# What Does This Phospholipase D-like Domain Want from a Binder?

Target, a phospholipase D-like domain-containing protein from Actinomycetes: MTDHDSAEVAAIEKVFGADFTDTVITPPAGADLVWSPTNSQSALLALIHGARTSLAVENEEMADPDVVQALGDAAKRGVGVAITMTTSASSTENFDILAAAGADLGVYARSAELYIHAKVIIADAGQAGASAFVGSENFSNASLNGNRELGLITTDPGILGPLTTTLKAGHAGATPWKS

Starting binder: QSPSESLTATLKKNRRGEDYVVLTLRKDGREYTGRGKVARNKKNPPAIFLLASRSGPAIVVVRFDKDARILSYRVL

In silico complex, binder last:
């Protein structure tokens, strides 16, 4: 069946992204803007690769093989990787890969009262050099390399603190992922 | 009283009939906008949005009711 929504998917992503592609946006001091398709994937991979002690992650998709590998490699090298997501049928294989690599996956069923739809990575919370990503980027090839998306990578403690608290609460309420 | 800050949400449907909200934050004489998915007729958890203006982004944490009305929010 031909998906008549392919062009409309691109138009919907422009609406969700608030049409930032032709707009000059000044980054906050000490922060970087990241853009799909230009540099989101490479910037998010660099953030994950650079983590030394911890990664706290929320996203709606876990489909990009490079992101899955980077998170798995972080867990294998001893970084405390905590992932909180709502389950989907398309995520099961990658959740199994990440759990086998040593990541701490917490999940919510799709029927649960709480649905995880944030897109956040916090690296090294509570450490010198801690940083966070917040944006519209899902961990999928389409969202990282095809769609128009906007993200922010920041070291601002005023952002890192509340994000850390929020992600910790979501993870504490989740069910551990089991194959 | 808080004339320097407000957040509004407008519920919309895309061409596939999927619900989304348009968020507008007014803060410090600036207007930030963004869009995000919501689920109607379910309890939405706190949502984190990146909003944008020509002068820079803002991050909001928002709690919605089942009708996508704002119950509370915090600007980070």
């Amino acid at each position: 069946m031909t998906d008549h929504d392919s062009a409309e998917v691109a138009a919907i992503e422009k609406v969700f992204g608030a049409d930032f592609t032709d707009t000059v946006i000044t980054p906050p001091a000490g922060a970087d803007l990241v853009w799909s398709p230009t540099n989101s994937q490479s910037a998010l991979l660099a953030l994950i690769h650079g983590a030394r002690t911890s990664l706290a992650v929320e996203n709606e998709e876990m489909a990009d093989p490079d992101v899955v590998q980077a998170l798995g490699d972080a867990a294998k090298r001893g970084v405390g990787v905590a992932i909180t997501m709502t389950t989907s049928a398309s995520s099961t294989e990658n959740f199994d890969i990440l759990a086998a690599a040593g990541a701490d996956l917490g999940v919510y069923a799709r029927s649960a009262e709480l649905y995880i739809h944030a897109k956040v990575i916090i690296a090294d919370a509570g450490q010198a050099g801690a940083s966070a990503f917040v944006g519209s980027e899902n961990f999928s090839n389409a969202s990282l390399n095809g769609n128009r998306e906007l993200g922010l990578i920041t070291t601002d403690p005023g952002i890192l603190g509340p994000l850390t608290t929020t992600l910790k609460a979501g993870h504490a309420g989740a069910t551990p992922w089991k194959s | 009283q808080s004339p320097s800050e407000s957040l509004t949400a407008t519920l919309k449907k895309n061409r596939r009939g999927e619900d989304y909200v348009v968020l507008t934050l007014r803060k410090d004489g600036r207007e930030y906008t963004g869009r995000g998915k919501v689920a109607r007729n379910k309890k939405n958890p706190p949502a984190i949005f990146l909003l944008a203006s020509r002068s820079g982004p803002a991050i909001v944490v928002v709690r919605f009711d089942k009708d996508a009305r704002i119950l509370s929010y915090r600007v980070l």

No laboratory test stands behind what follows: the structures and every effect on binding come from a structure prediction model.

## Step 1: proline 45 to threonine

Problem: Binder residue 45 sits on strand 4. The mutation is proline 45 to threonine. How does it compare with the starting binder?

Solution: The mutant scores above the starting binder and becomes the working design. Pro45 packs against Leu114 and His117 of the target, while Thr45 only grazes Leu114. The neighboring binder residue Lys43 also loses its salt bridge with target Glu113. These contacts do not explain the predicted gain.

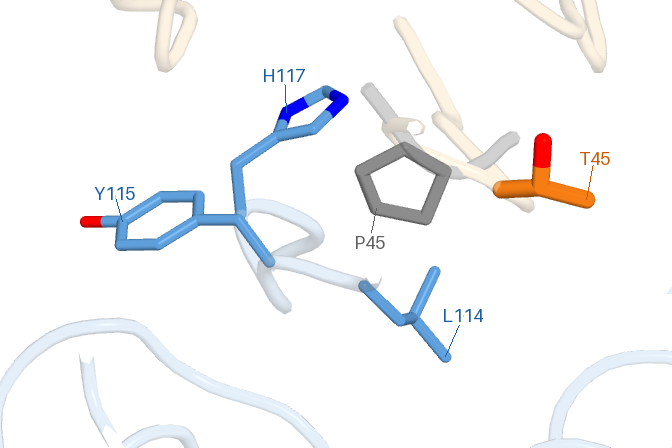
Proline 45 to threonine, with target residues Leu114, Tyr115 and His117. Each close-up shows one of several predicted models, with close polar atoms joined by dashes; the discussion ignores those that don't recur across predictions.

## Step 2: isoleucine 48 to glutamine, arginine 54 to glutamate

Problem: Residue 48 is on strand 4 of the binder and residue 54 is in the loop after it. What happens when isoleucine 48 becomes glutamine and arginine 54 becomes glutamate?

Solution: The pair scores far below the working design, which stays unchanged. Ile48 rests on target residues Ala118, Val120, Leu163 and Thr166, and Arg54 touches Thr23. With both mutations, the model cannot place the binder with any certainty. A likely factor is polar glutamine in a mostly nonpolar pocket, though the two mutations are not separated.

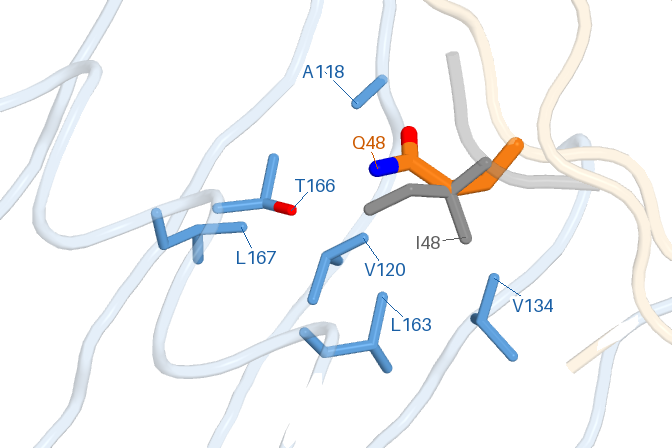
Isoleucine 48 to glutamine, with target residues Ala118, Val120, Val134, Leu163, Thr166 and Leu167.

## Step 3: lysine 43 to arginine, leucine 76 to valine

Problem: Residue 43 lies in the loop before strand 4, and residue 76 is the binder's last. Do lysine 43 to arginine and leucine 76 to valine help together?

Solution: They underperform the working design by a wide margin in silico, so it is kept. Arg43 leaves target Glu113 for Leu114. Leu76 packs against Ile159, Pro162 and Leu163, but Val76 only brushes Ile159. The binder also shifts, and Arg74 loses Pro162. Valine's smaller size may leave this nonpolar patch poorly covered.

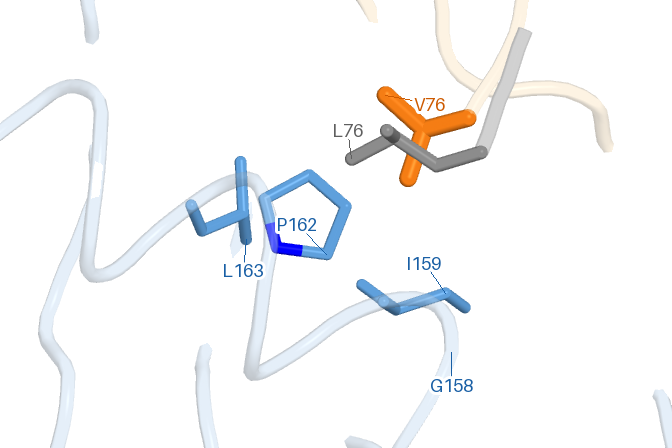
Leucine 76 to valine, with target residues Gly158, Ile159, Pro162 and Leu163.

## Step 4: alanine 39 to proline, lysine 43 to proline

Problem: Both residues are in the binder loop leading into strand 4. What do alanine 39 to proline and lysine 43 to proline do to the prediction?

Solution: The modelled interface improves greatly, and the double mutant is the new working design. Residue 39 moves from target Tyr115 to His117, and Pro43 has no lasting contact where Lys43 met Glu113. Elsewhere, Lys42 now packs on Tyr115, and the Thr45 side chain hydrogen-bonds to that residue's backbone. These added contacts may outweigh some lost packing by Ile48 and Leu76. Neither proline can be credited alone.

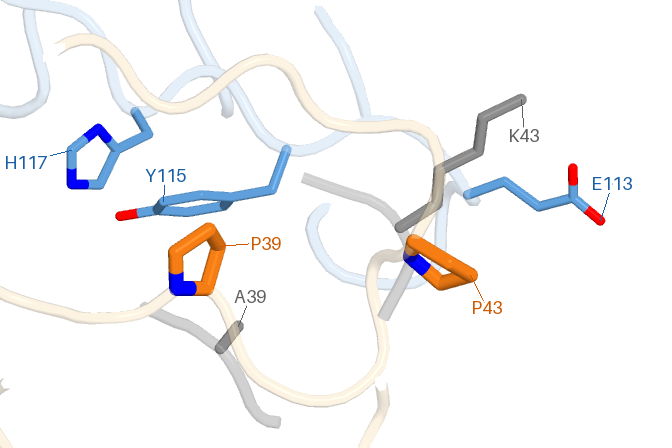
Alanine 39 to proline and lysine 43 to proline, with target residues Glu113, Tyr115 and His117.

## Step 5: lysine 37 to isoleucine, lysine 42 to aspartate

Problem: Two loop lysines of the binder change: lysine 37 to isoleucine and lysine 42 to aspartate. Is binding predicted to be stronger or weaker?

Solution: The pair is predicted to weaken binding severely, and the working design stands. Lys37 has a salt bridge with target Glu60 and a backbone hydrogen bond to His117; Ile37 barely reaches either. The Lys42 side chain hydrogen-bonds to the backbone of Arg110 and Ala112, whereas Asp42 lies against Glu113 and Leu114. Placing a negative charge beside Glu113 is probably unfavorable.

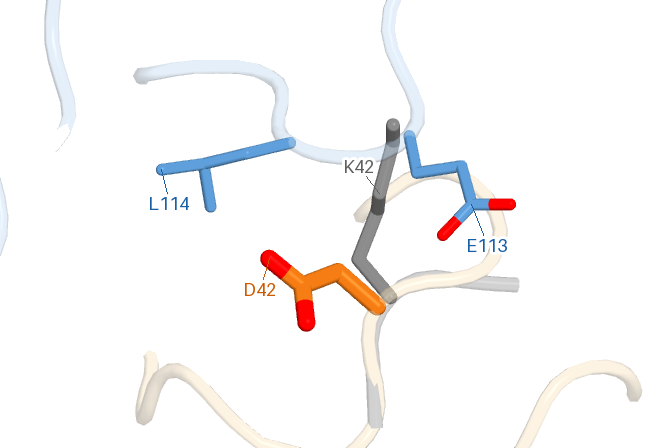
Lysine 42 to aspartate, with the old binder laid onto the new pose and target residues Glu113 and Leu114.

## Step 6: phenylalanine 49 to tyrosine, leucine 50 to glutamate

Problem: These neighbors are on strand 4 of the binder. How does the interface respond to phenylalanine 49 to tyrosine with leucine 50 to glutamate?

Solution: It deteriorates drastically in the model, so the working design is retained. Phe49 packs on target His117, and Leu50 on Gly135, Leu150, Gly151 and Leu152. The double mutant has no reliably predicted placement. Charged glutamate probably suits Leu50's nonpolar surroundings badly, but the mutations were made together.

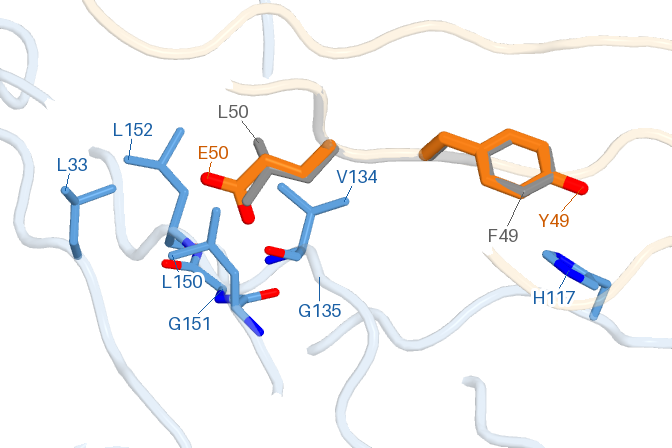
Leucine 50 to glutamate and phenylalanine 49 to tyrosine, laid onto the earlier design's pose, with target residues Leu33, His117, Val134, Gly135, Leu150, Gly151 and Leu152.

## Step 7: lysine 42 to leucine, alanine 47 to glutamine, phenylalanine 49 to leucine

Problem: One loop residue and two on strand 4 change: lysine 42 to leucine, alanine 47 to glutamine and phenylalanine 49 to leucine. What is the combined effect?

Solution: The triple mutant scores far below the working design, which carries on. Leu42 packs on target Glu113 but lacks the hydrogen bonds Lys42 makes to the backbone of Arg110 and Ala112. Residue 47 stays on His117, while Leu49 hardly meets that histidine. Nonpolar leucine cannot replace the side-chain hydrogen bonds of Lys42, which may be part of the loss.

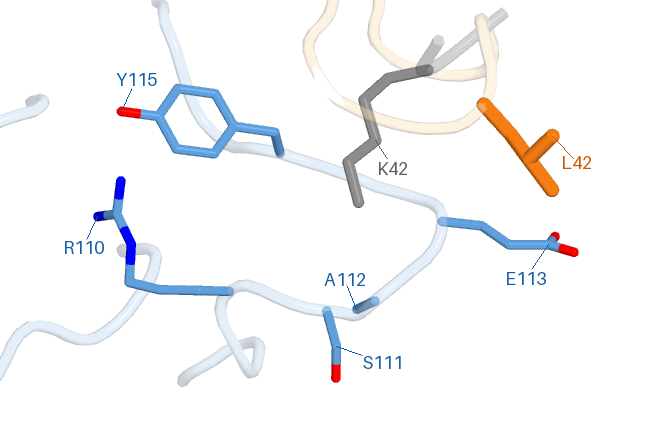
Lysine 42 to leucine, with target residues Arg110, Ser111, Ala112, Glu113 and Tyr115.

## Step 8: proline 57 to phenylalanine

Problem: Residue 57 is on strand 5 of the binder. Does proline 57 to phenylalanine make a better partner for the target?

Solution: No; this single mutation underperforms the working design heavily in silico and is dropped. Phe57 keeps Pro28 and Leu152 of the target and adds Leu33. Yet the whole binder shifts, and Lys37 loses its salt bridge with Glu60 while Leu50 loses Gly135. The bulk of phenylalanine is probably too much here.

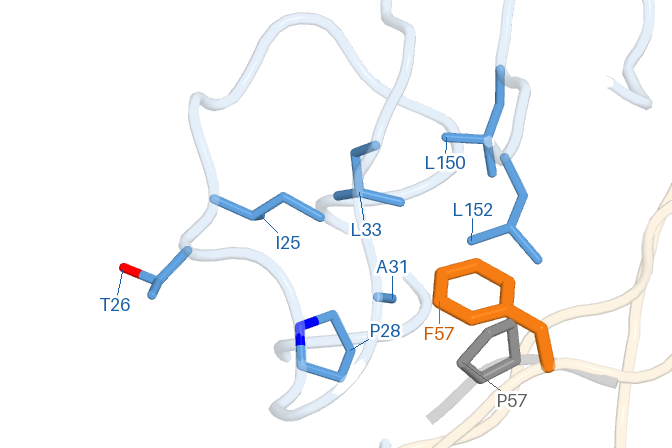
Proline 57 to phenylalanine, with target residues Ile25, Thr26, Pro28, Ala31, Leu33, Leu150 and Leu152.

## Step 9: proline 39 to alanine, threonine 45 to phenylalanine

Problem: Proline 39 in the loop returns to alanine, and threonine 45 on strand 4 changes to phenylalanine. Where does this leave the binder?

Solution: Far below the working design in predicted score, so neither mutation is carried forward. Ala39 returns to target Tyr115. Phe45 barely meets Tyr115, where the Thr45 side chain hydrogen-bonds to the backbone. Losing that polar contact to a nonpolar ring may hurt, but the change at 39 could contribute too.

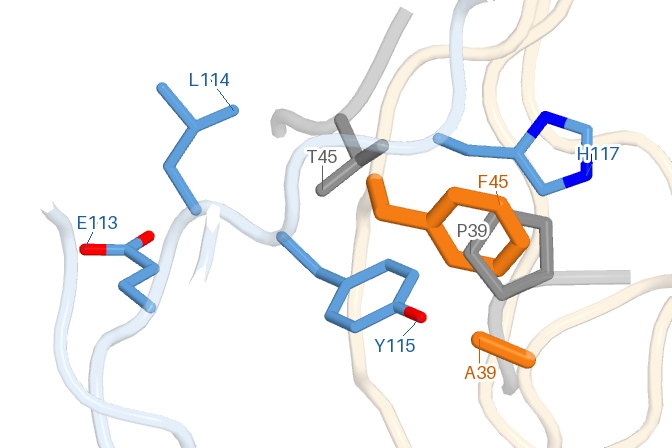
Threonine 45 to phenylalanine and proline 39 to alanine, with target residues Glu113, Leu114, Tyr115 and His117.

## Step 10: lysine 42 to methionine

Problem: Loop residue 42 changes alone, lysine 42 to methionine. Can a long, uncharged side chain take over?

Solution: Binding is predicted to weaken sharply, and the working design keeps its lysine. Met42 still packs on target Tyr115, but the side-chain hydrogen bonds to the backbone of Arg110 and Ala112 are gone. Binder Arg54 also loses a backbone hydrogen bond with Thr26. Methionine has similar reach but little polarity, so the missing hydrogen bonds are a likely cause.

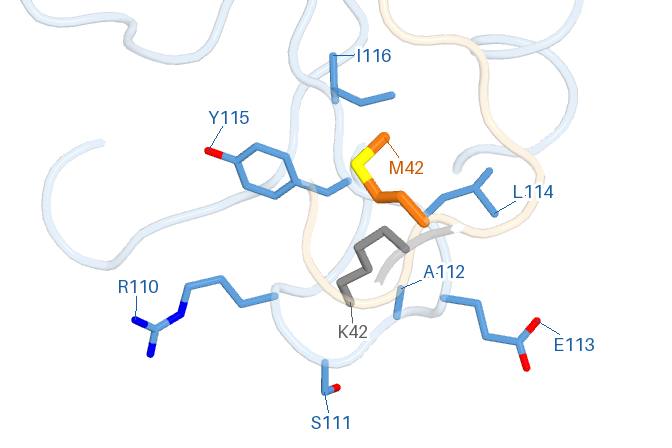
Lysine 42 to methionine, with target residues Arg110, Ser111, Ala112, Glu113, Leu114, Tyr115 and Ile116.

## Step 11: isoleucine 48 to phenylalanine, leucine 50 to phenylalanine, isoleucine 59 to asparagine

Problem: Three residues on strands 4 and 5 change: isoleucine 48 and leucine 50 to phenylalanine, and isoleucine 59 to asparagine. Does the interface tolerate them?

Solution: The modelled interface deteriorates so badly that the binder's position becomes uncertain; the working design remains. Ile48 packs on target Ala118 and Leu163, Leu50 on Gly135, Leu150, Gly151 and Leu152, and Ile59 on Val134 and Ile159. Larger rings and a polar asparagine may both fit this nonpolar surface poorly, though their shares are unknown.

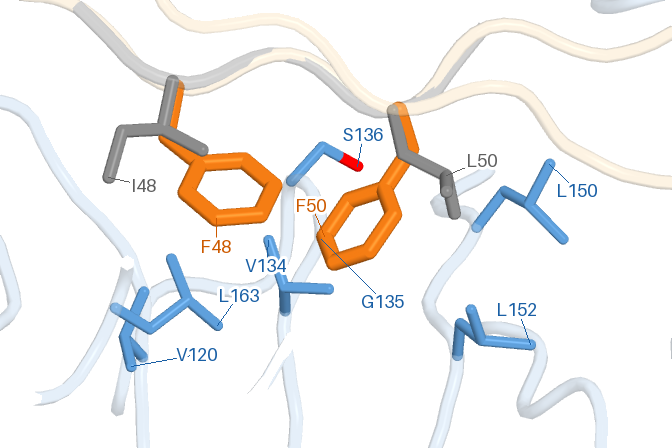
Isoleucine 48 and leucine 50 to phenylalanine, laid onto the earlier design's pose, with target residues Val120, Val134, Gly135, Ser136, Leu150, Leu152 and Leu163.

## Step 12: alanine 52 to asparagine, serine 55 to aspartate

Problem: Residue 52 is on strand 4 of the binder, and residue 55 is in the following loop. What follows from alanine 52 to asparagine and serine 55 to aspartate?

Solution: The double mutant scores below the working design, a plain loss but not an extreme one, and is set aside. Asn52 gains a hydrogen bond to target Asp19 and packs on Leu150, but gives up Ala52's contact with Phe16. Residue 55 only skims Thr26 in either form. Trading a nonpolar contact for a polar one may cost more than it returns.

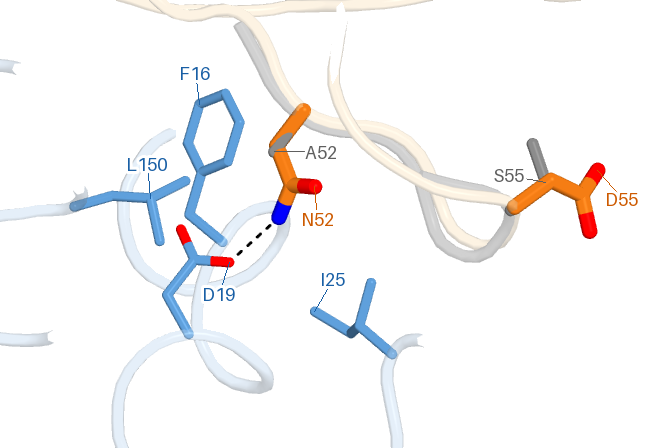
Alanine 52 to asparagine and serine 55 to aspartate, with target residues Phe16, Asp19, Ile25 and Leu150.

## Step 13: proline 46 to glutamate, arginine 54 to proline, proline 57 to valine

Problem: Proline 46 on strand 4 becomes glutamate, arginine 54 in the loop becomes proline, and proline 57 on strand 5 becomes valine. How does the trio fare?

Solution: It outperforms the working design in silico and takes its place. Pro46 packs on target Thr166; Glu46 instead makes backbone hydrogen bonds with Tyr115, His117 and Ala118, despite lying near the like-charged Glu58. Pro54 loses Arg54's backbone hydrogen bond with Thr26, and Val57 keeps Pro28 and Leu152. The new backbone hydrogen bonds may outweigh the losses, but the credit cannot be divided.

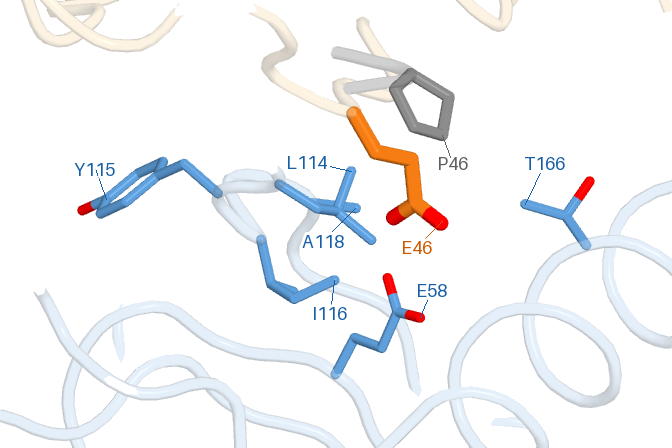
Proline 46 to glutamate, with target residues Glu58, Leu114, Tyr115, Ile116, Ala118 and Thr166.

## Step 14: lysine 42 to glutamine

Problem: Loop residue 42 changes alone again, this time lysine 42 to glutamine. Does it matter?

Solution: Hardly: the mutant scores level with the working design, which is left as it was. Gln42 still packs on target Tyr115, and its side chain still hydrogen-bonds to the backbone of Arg110, though no longer to that of Ala112. Glutamine is polar like lysine, which may be why it serves about as well.

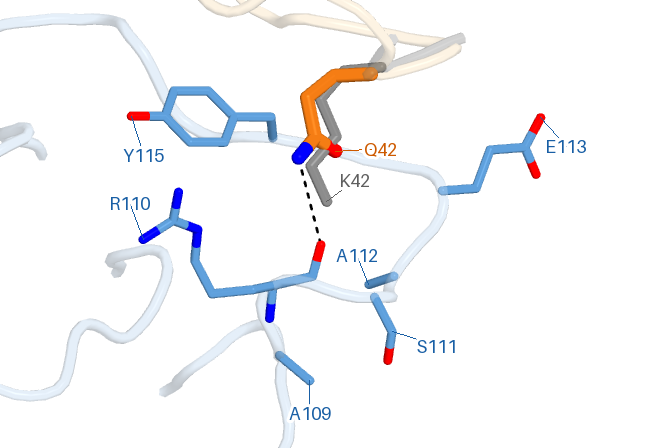
Lysine 42 to glutamine, with target residues Ala109, Arg110, Ser111, Ala112, Glu113 and Tyr115.

## Step 15: arginine 35 to glutamate, proline 43 to histidine

Problem: Residue 35 is on strand 3 of the binder and residue 43 is in the loop before strand 4. What do arginine 35 to glutamate and proline 43 to histidine do together?

Solution: They are predicted to weaken binding greatly, so the working design is kept. Arg35 packs on target Phe16, while Glu35 barely touches Ala11. His43 stays on Glu113, as Pro43 does. Glu46 loses its backbone hydrogen bond with Ala118. Glutamate is shorter and of opposite charge, so losing Phe16 may matter, but the pair is not separated.

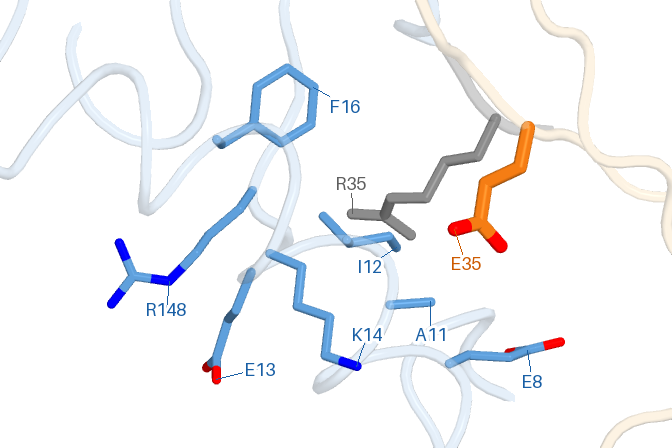
Arginine 35 to glutamate, with target residues Glu8, Ala11, Ile12, Glu13, Lys14, Phe16 and Arg148.

## The best design and its lessons

The overall best is the design from step 13, predicted to bind far better than the starting binder: QSPSESLTATLKKNRRGEDYVVLTLRKDGREYTGRGKVPRNKPNTEAIFLLASPSGVAIVVVRFDKDARILSYRVL

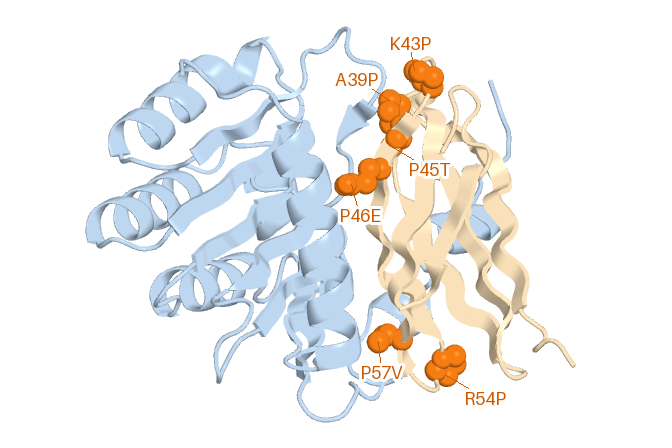
The whole final complex, target pale blue and binder pale orange, with side chains that differ from the start as orange spheres.

The predictions favor a nonpolar center on the binder. Residues 48, 50 and 59 face target Ala118, Val120, Val134, Leu150, Leu152, Ile159 and Leu163, and there the working design keeps isoleucine, leucine and isoleucine. Polar, charged or bulkier replacements all came with large predicted losses, though always in combination. Position 57 favors a modest nonpolar side chain: phenylalanine alone fares badly, while valine is accepted within a winning trio. Leucine at 76 covers Ile159, Pro162 and Leu163, and valine there looks risky.

The clearest lesson is at position 42, which wants a polar side chain able to hydrogen-bond to the backbone of Arg110. Lysine and glutamine do this about equally well, methionine alone does not, and leucine and aspartate also fail in company. Near Glu113, added negative charge is best avoided.

Around Tyr115 and His117, threonine at 45 and glutamate at 46 accompany gains, as do prolines at 39 and 43, but only threonine was tested alone. Arginine at 35, against Phe16, seems worth keeping. Contacts lost at the edge, such as the salt bridge from Lys37 to Glu60, need not decide the outcome, since the best design lacks it.